User: The target is an antibiotic biosynthesis monooxygenase from Streptomyces.

Target sequence: MIIVHGTTHVAPESRDAFLEEAKGTIALSLAEAGCMAYTCSEDITRPGTFHWIEEWADLETFNAHADAAHHLDFIRALADSTRIIRSAPPSGTYFDAEPLDAQRRAAMGFSISSAPGHIPS

Starting nanobody, numbered sequentially along the chain: QVQLQESGGGLVQPGGSLRLSCAASGDISNALLLGWYRQSPGKQRELVATIVNGKPENHVYSVKGRFTISRENAKNAWYLQMNSLKPEDTGVYYCHAIFGPYGRSWGQGTQVTVSS

Co-folded model of the target and the binder:
Amino acid sequence: MIIVHGTTHVAPESRDAFLEEAKGTIALSLAEAGCMAYTCSEDITRPGTFHWIEEWADLETFNAHADAAHHLDFIRALADSTRIIRSAPPSGTYFDAEPLDAQRRAAMGFSISSAPGHIPS
Amino acid sequence: QVQLQESGGGLVQPGGSLRLSCAASGDISNALLLGWYRQSPGKQRELVATIVNGKPENHVYSVKGRFTISRENAKNAWYLQMNSLKPEDTGVYYCHAIFGPYGRSWGQGTQVTVSS
Repeated sequence: MIIVHGTTHVAPESRDAFLEEAKGTIALSLAEAGCMAYTCSEDITRPGTFHWIEEWADLETFNAHADAAHHLDFIRALADSTRIIRSAPPSGTYFDAEPLDAQRRAAMGFSISSAPGHIPS
Repeated sequence: QVQLQESGGGLVQPGGSLRLSCAASGDISNALLLGWYRQSPGKQRELVATIVNGKPENHVYSVKGRFTISRENAKNAWYLQMNSLKPEDTGVYYCHAIFGPYGRSWGQGTQVTVSS
């Protein structure tokens, strides 16, 4: 699984334009083959900073997304200061990883107190 | 999970019209995407039309001006009006709804056949 954590930093006057563009590319990305998750969340401690979490089944599906017309259009919108004013450079971190289920976490020796209180049994 | 059912497919002559309907088992008002896809014989499934942020859009150039997507939140339904149908429009049409990463649903498909 390819996991991406990204950040976008948006000036206050561009927030509404950014939200509109982001909702569009989120919807279309979630329609792509191999897209497991695609979310954008505002940092409650840093207004105007948005965190992206993407999960792709494999590199092939991630590369297809990277080349998708809607994704390239969104990247172009972020790069065009007449459309969206950014307040800092973006960042991105890439992982090749798989989720750990509860049985595997127990076998690895994760603390019982590290279990999220909202996980259903 | 929301269940989707297409209706309104069939056999039609070139130049004719069909209206496809997608009925959802639950509320569609908060959907991120409502869409129609088609799969022509021997081809991959392609995105035809969507409603995203309340904005309809056609994604296949050859259907521009001929196909119109619309929604009816009160009926948990959306539609594809297909006018001036051509043999190239023949295929299985699928409705699709996206509420989030864990709320993605497909219909079973409805056949559209355009031939003389």

Reply: All structures here are predicted, and each mutation's effect is inferred from a computed assessment of the interface rather than measured.

User: What does E57R do to the starting nanobody?

Reply: E57R is favored by the calculation. In the binder's CDR2, E57 has no consistent contact with the target, whereas R57 rests against L28 on a target helix. Binder L33 now reaches L28 too. The long hydrocarbon stem of arginine probably helps cover this leucine. This design becomes the reference.

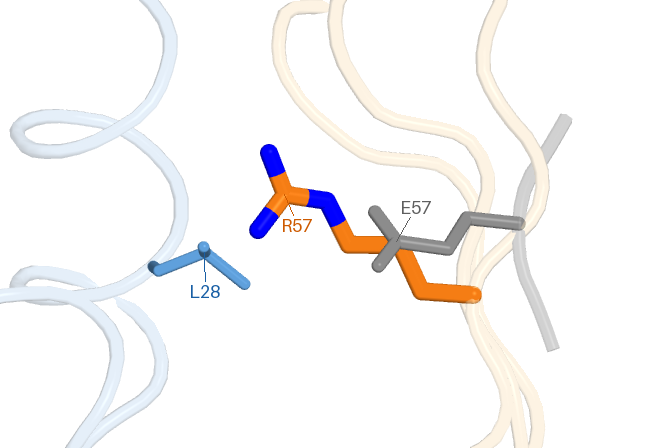
E57R beside target L28, with the old side chain in gray, the new one in orange and the target in blue. Dashes in these pictures mark polar contacts in a single prediction; the description keeps to bonds found in a majority of the models.

User: What about V52M, also in CDR2?

Reply: It scores far below the reference. V52 nestles against target G24, A27 and L28, and with methionine the complex can no longer be placed reliably. Glycine and alanine leave a shallow patch on the helix, which plausibly suits the compact valine better than a long, flexible chain. V52 stays.

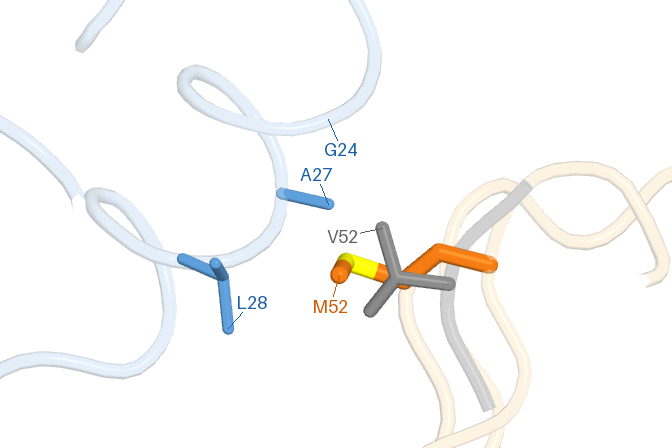
V52M with target G24, A27 and L28.

User: And N53D next door?

Reply: The calculation disfavors it. Binder N53 lies against target E20 and hydrogen-bonds to its backbone. Aspartate has nearly the same shape, but lacks the amide donor and puts a negative charge near that glutamate. Repulsion is the likely cost, and the mutation is dropped.

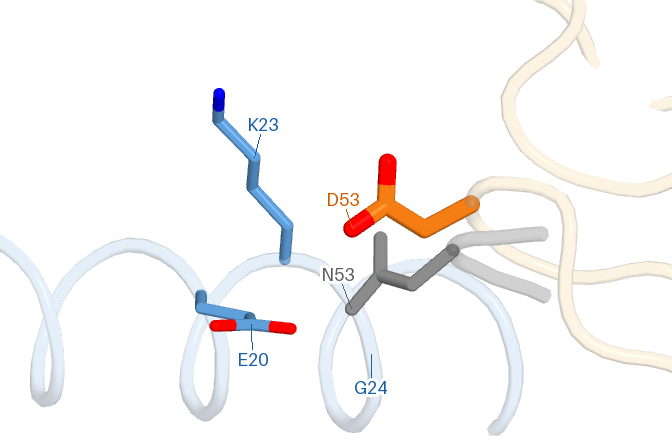
N53D with target E20, K23 and G24.

User: How does I98L fare in CDR3?

Reply: It scores below the reference. Binder I98 touches target L30 and A31, while leucine meets A27 and L30, and binder R104 loses its hydrogen bond to the backbone of target C35. The side chains are equally large, so the different branching presumably shifts how the loop sits. I98 is retained.

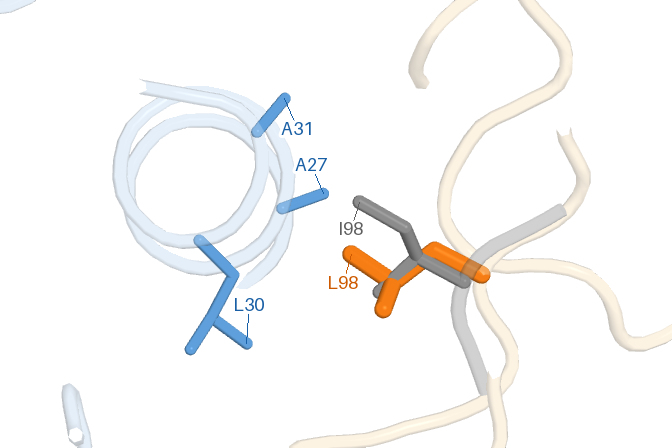
I98L with target A27, L30 and A31.

User: What if the step is I98L+P101F?

Reply: That pair is strongly disfavored. Both original CDR3 residues lean on target L30, and the mutant yields no dependable arrangement of the complex. The drop is larger than with I98L alone, suggesting that replacing the rigid proline with a bulky ring does further harm, at least alongside leucine. Neither is kept.

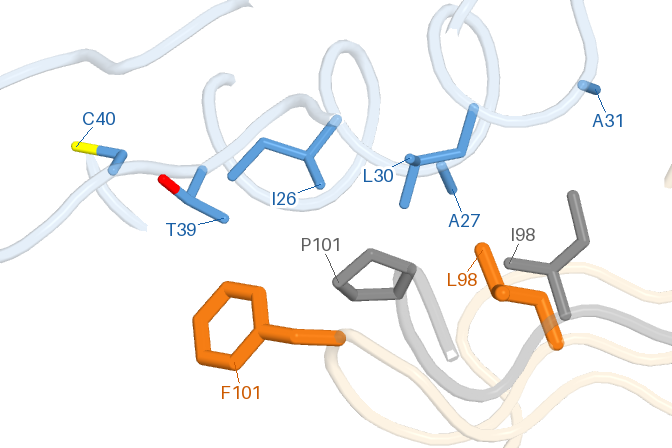
I98L+P101F with target I26, A27, L30, A31, T39 and C40.

User: What happens with N53K+G100T?

Reply: This step scores above the reference and replaces it. Binder K53 gives up the asparagine's backbone hydrogen bond, but still lies along target E20 and forms a salt bridge with E21. In CDR3, G100 only grazes target L30, and T100 makes no lasting contact.

The surroundings shift as well. Binder L32 meets target K23, and binder P101 and Y102 reach T39 on a target strand. Meanwhile binder I98 leaves A31, and R104 loses its hydrogen bonds to the target backbone at L30 and C35. A positive charge beside the glutamates is an appealing explanation, but threonine may also reshape CDR3, so neither mutation can take sole credit.

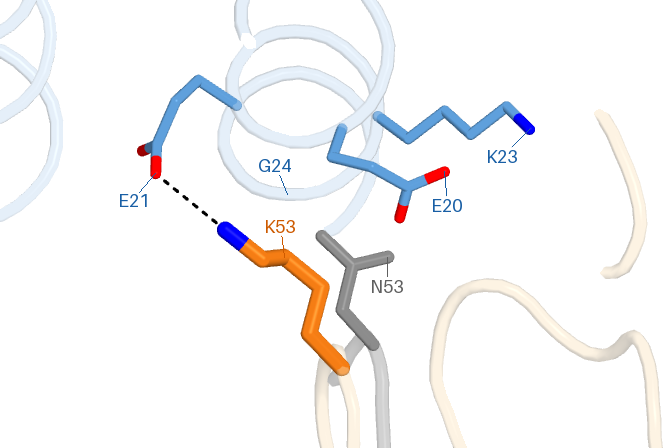
N53K with target E20, E21, K23 and G24.

User: Does G103D change anything?

Reply: Yes, the calculation favors it. Neither glycine nor aspartate at this CDR3 position stays in touch with the target, so the contacts do not explain the gain. Aspartate might restrict the loop's flexibility, though that is a guess. The reference now carries E57R+N53K+G100T+G103D.

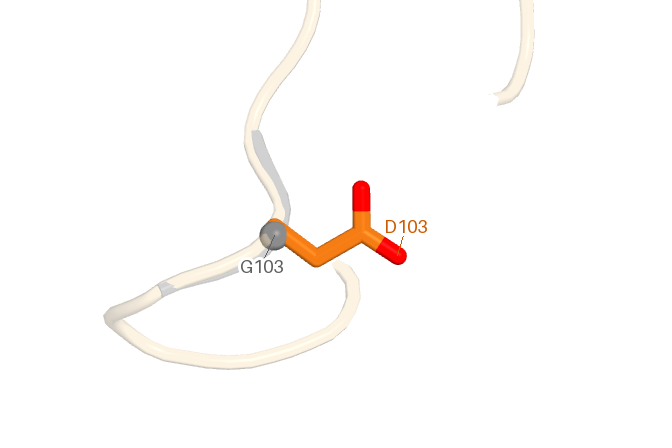
G103D, with no target residue near enough to be drawn.

User: How about R104Y?

Reply: R104Y falls below the reference. The CDR3 arginine donates a hydrogen bond to the backbone of M36 on a target strand, and tyrosine finds no stable contact in its place. Arginine's reach and flexible presentation of donors seem better suited to a backbone carbonyl, so it remains.

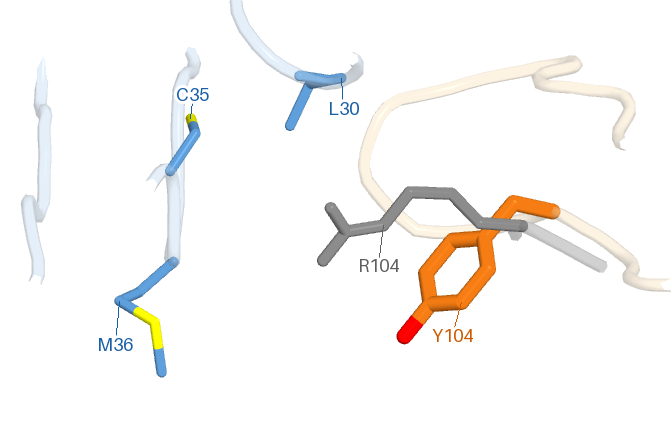
R104Y with target L30, C35 and M36.

User: What comes of H59Y+I98V?

Reply: The pair scores well below the reference. In CDR2, H59 brushes target L28, while Y59 has no regular partner. The shorter V98 touches target A27 instead of L30.

Binder K55 gains a salt bridge to target E21, and binder R104 a hydrogen bond to the L30 backbone. However, Y37 in the binder's framework loses its hydrogen bond to the backbone of target A31, binder V52 slips off A27, and binder K53 off E20. This suggests a poorer seating along the helix, for which either mutation could be responsible. Both are discarded.

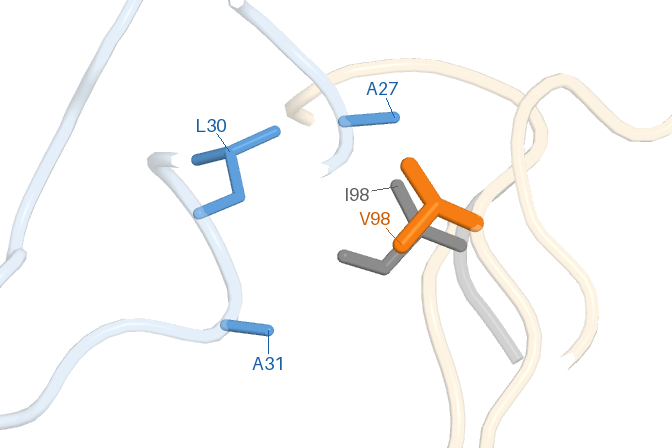
I98V with target A27, L30 and A31.

User: And Y102W?

Reply: It scores about level with the reference. Tryptophan lies against target T39 just as the CDR3 tyrosine does, although binder K53 loses its nonpolar contact with target E20 and G24. The larger ring appears to be accommodated without adding anything, and Y102 is kept.

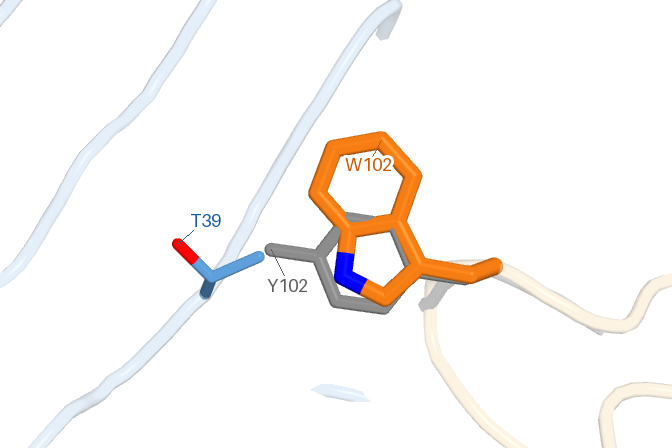
Y102W with target T39.

User: What does L33V do in CDR1?

Reply: The calculation disfavors it heavily. Binder L33 covers target A27 and L28, and with valine no trustworthy placement of the nanobody emerges. Valine is still hydrophobic, but shorter and branched closer to the backbone, so leucine's reach probably matters here. L33 stays.

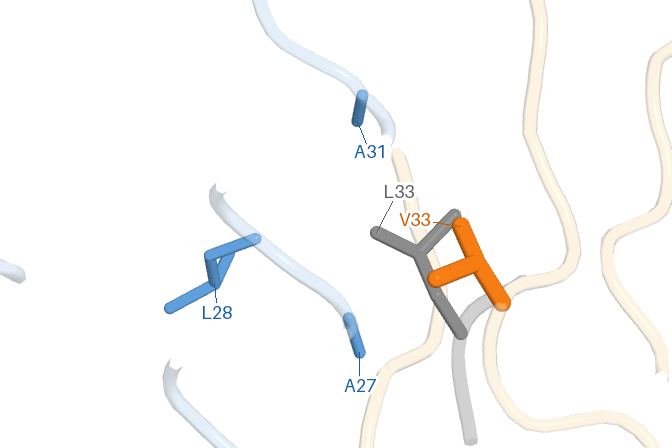
L33V with target A27, L28 and A31.

User: How does V52I+R104K compare?

Reply: It lands far below the reference, and its predicted docking is too uncertain to read contacts from. Isoleucine adds a carbon where binder V52 meets target G24, A27 and L28. Lysine keeps the charge of binder R104 but lacks the guanidinium group that suits hydrogen bonding to the target's M36 backbone. Either change could hurt, and neither carries forward.

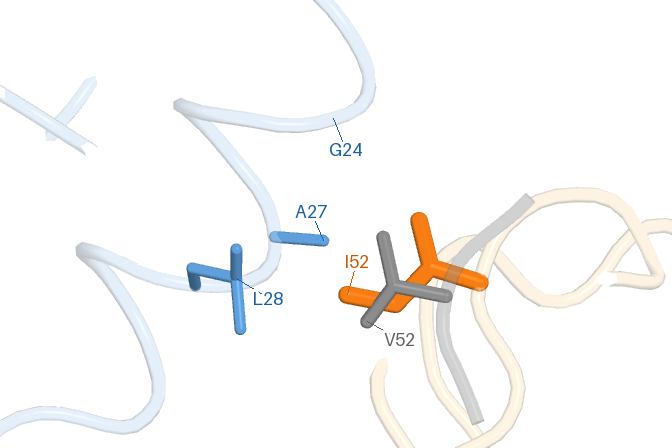
V52I with target G24, A27 and L28.

User: What about V52S+I98Y?

Reply: This step is also sharply disfavored, with no credible model of the complex. Serine puts a small polar group where binder V52 covers target G24, A27 and L28, and tyrosine puts a large ring where binder I98 meets L30. Lost hydrophobic contact and crowding are both plausible, but cannot be separated. The reference is unchanged.

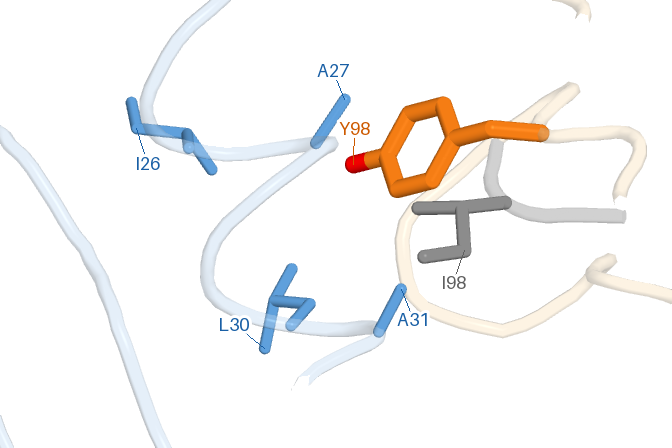
I98Y with target I26, A27, L30 and A31.

User: And V52N by itself?

Reply: V52N scores far below the reference. Asparagine only skims target G24 and A27 and no longer reaches L28. Its binder neighbor K53 leaves G24 and moves its salt bridge from E21 to E20. A polar amide seems a poor match for this nonpolar patch. Together with V52M, that points to a need for both the right chemistry and the right shape, so valine remains.

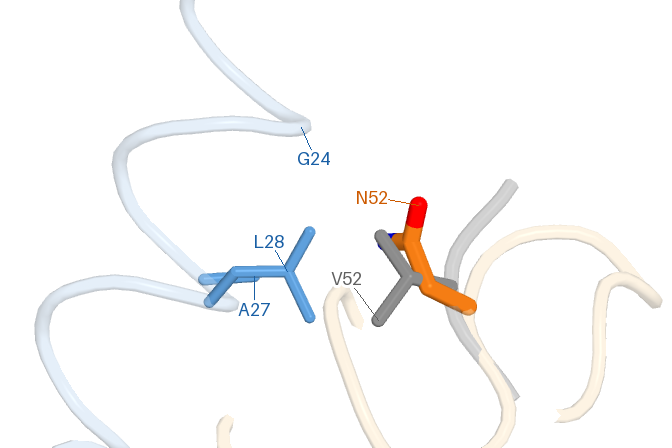
V52N with target G24, A27 and L28.

User: What is the result of V52L+I98L?

Reply: The calculation puts it far beneath the reference. Binder L52 keeps target G24 and L28 but misses A27, while binder L98 touches A27 as well as L30. Binder L32 also gains A27, and R104 settles against target L30 and hydrogen-bonds to its backbone. In exchange, binder Y37 loses its bond to A31, and K53 loses both G24 and the E21 salt bridge.

The added contacts apparently do not make up for the displaced ones. I98L was disfavored alone on an earlier reference, so V52L cannot take all the blame. Neither is adopted.

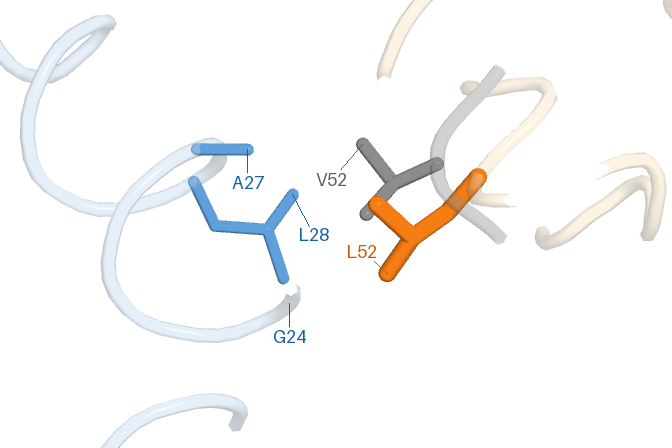
V52L with target G24, A27 and L28.

User: How does Y102F do?

Reply: The calculation is essentially indifferent to it. Phenylalanine keeps the binder's contact with target T39, which suggests that the ring does the work and the tyrosine hydroxyl is dispensable. That fits the tolerance for tryptophan too. The reference keeps Y102.

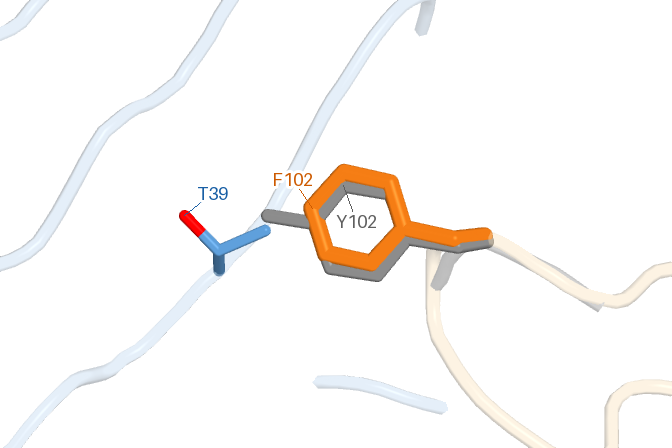
Y102F with target T39.

User: And K53D+Y102L?

Reply: Together they score below the reference. Binder K53 lies against target E20 and G24 and pairs with E21, whereas aspartate brings a negative charge close to E20. Leucine at binder position 102 fails to hold target T39, and binder L32 loses target K23. Repulsion would echo N53D, but the missing aromatic ring may contribute too. Both mutations are dropped.

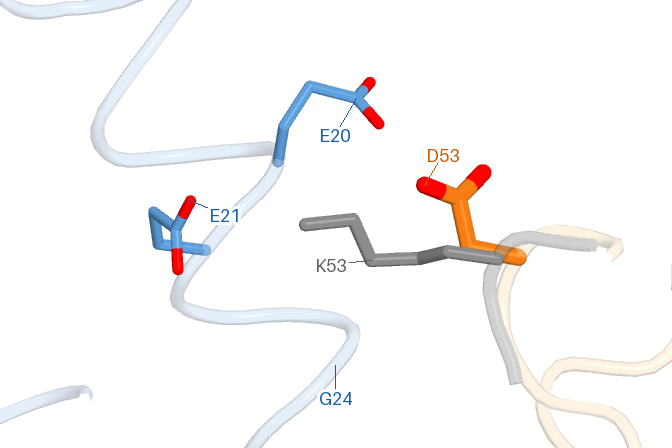
K53D with target E20, E21 and G24.

User: Which design comes out best overall?

Reply: The one carrying N53K+E57R+G100T+G103D. It scores far above the starting nanobody, and its interface is predicted with confidence, though whether it really binds is unknown.

Final sequence: QVQLQESGGGLVQPGGSLRLSCAASGDISNALLLGWYRQSPGKQRELVATIVKGKPRNHVYSVKGRFTISRENAKNAWYLQMNSLKPEDTGVYYCHAIFTPYDRSWGQGTQVTVSS

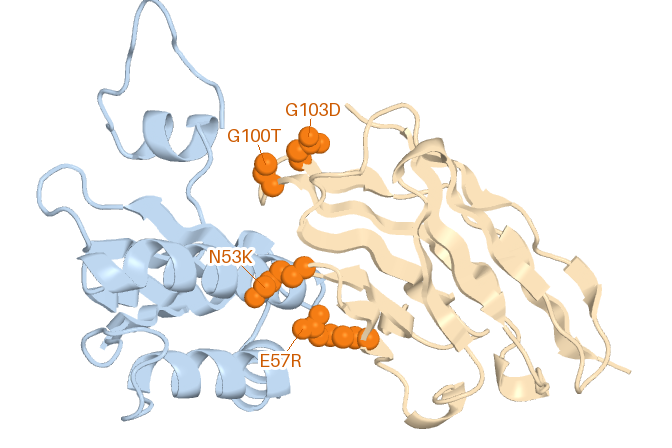
The whole final complex, with the target in pale blue, the binder in pale orange and the side chains that differ from the start as orange spheres.

User: What does this target want from a binder?

Reply: The predictions favor a close hydrophobic fit along the target helix around G24, A27, L28 and L30. Binder L33 and V52 cover A27 and L28, with V52 also over G24 and the stem of R57 on L28. Binder I98 and P101 cover L30, and L32 meets target K23. Exact shape seems to matter, since even the conservative L33V and I98L are disfavored, as is every design that replaces V52.

Around that core, the predictions favor lysine at binder position 53, facing target E20 and E21, though it was only introduced together with T100. Binder Y37 and R104 supply hydrogen bonds to the target backbone at A31 and M36. Position 102 accepts tyrosine, phenylalanine or tryptophan against target T39, and D103 helps without any evident contact.

The calculations argue against a negative charge at binder position 53, a polar or longer residue at 52, a shorter one at 33, and replacing I98 or R104. New contacts elsewhere offer little predicted benefit when the fit along the helix is disturbed.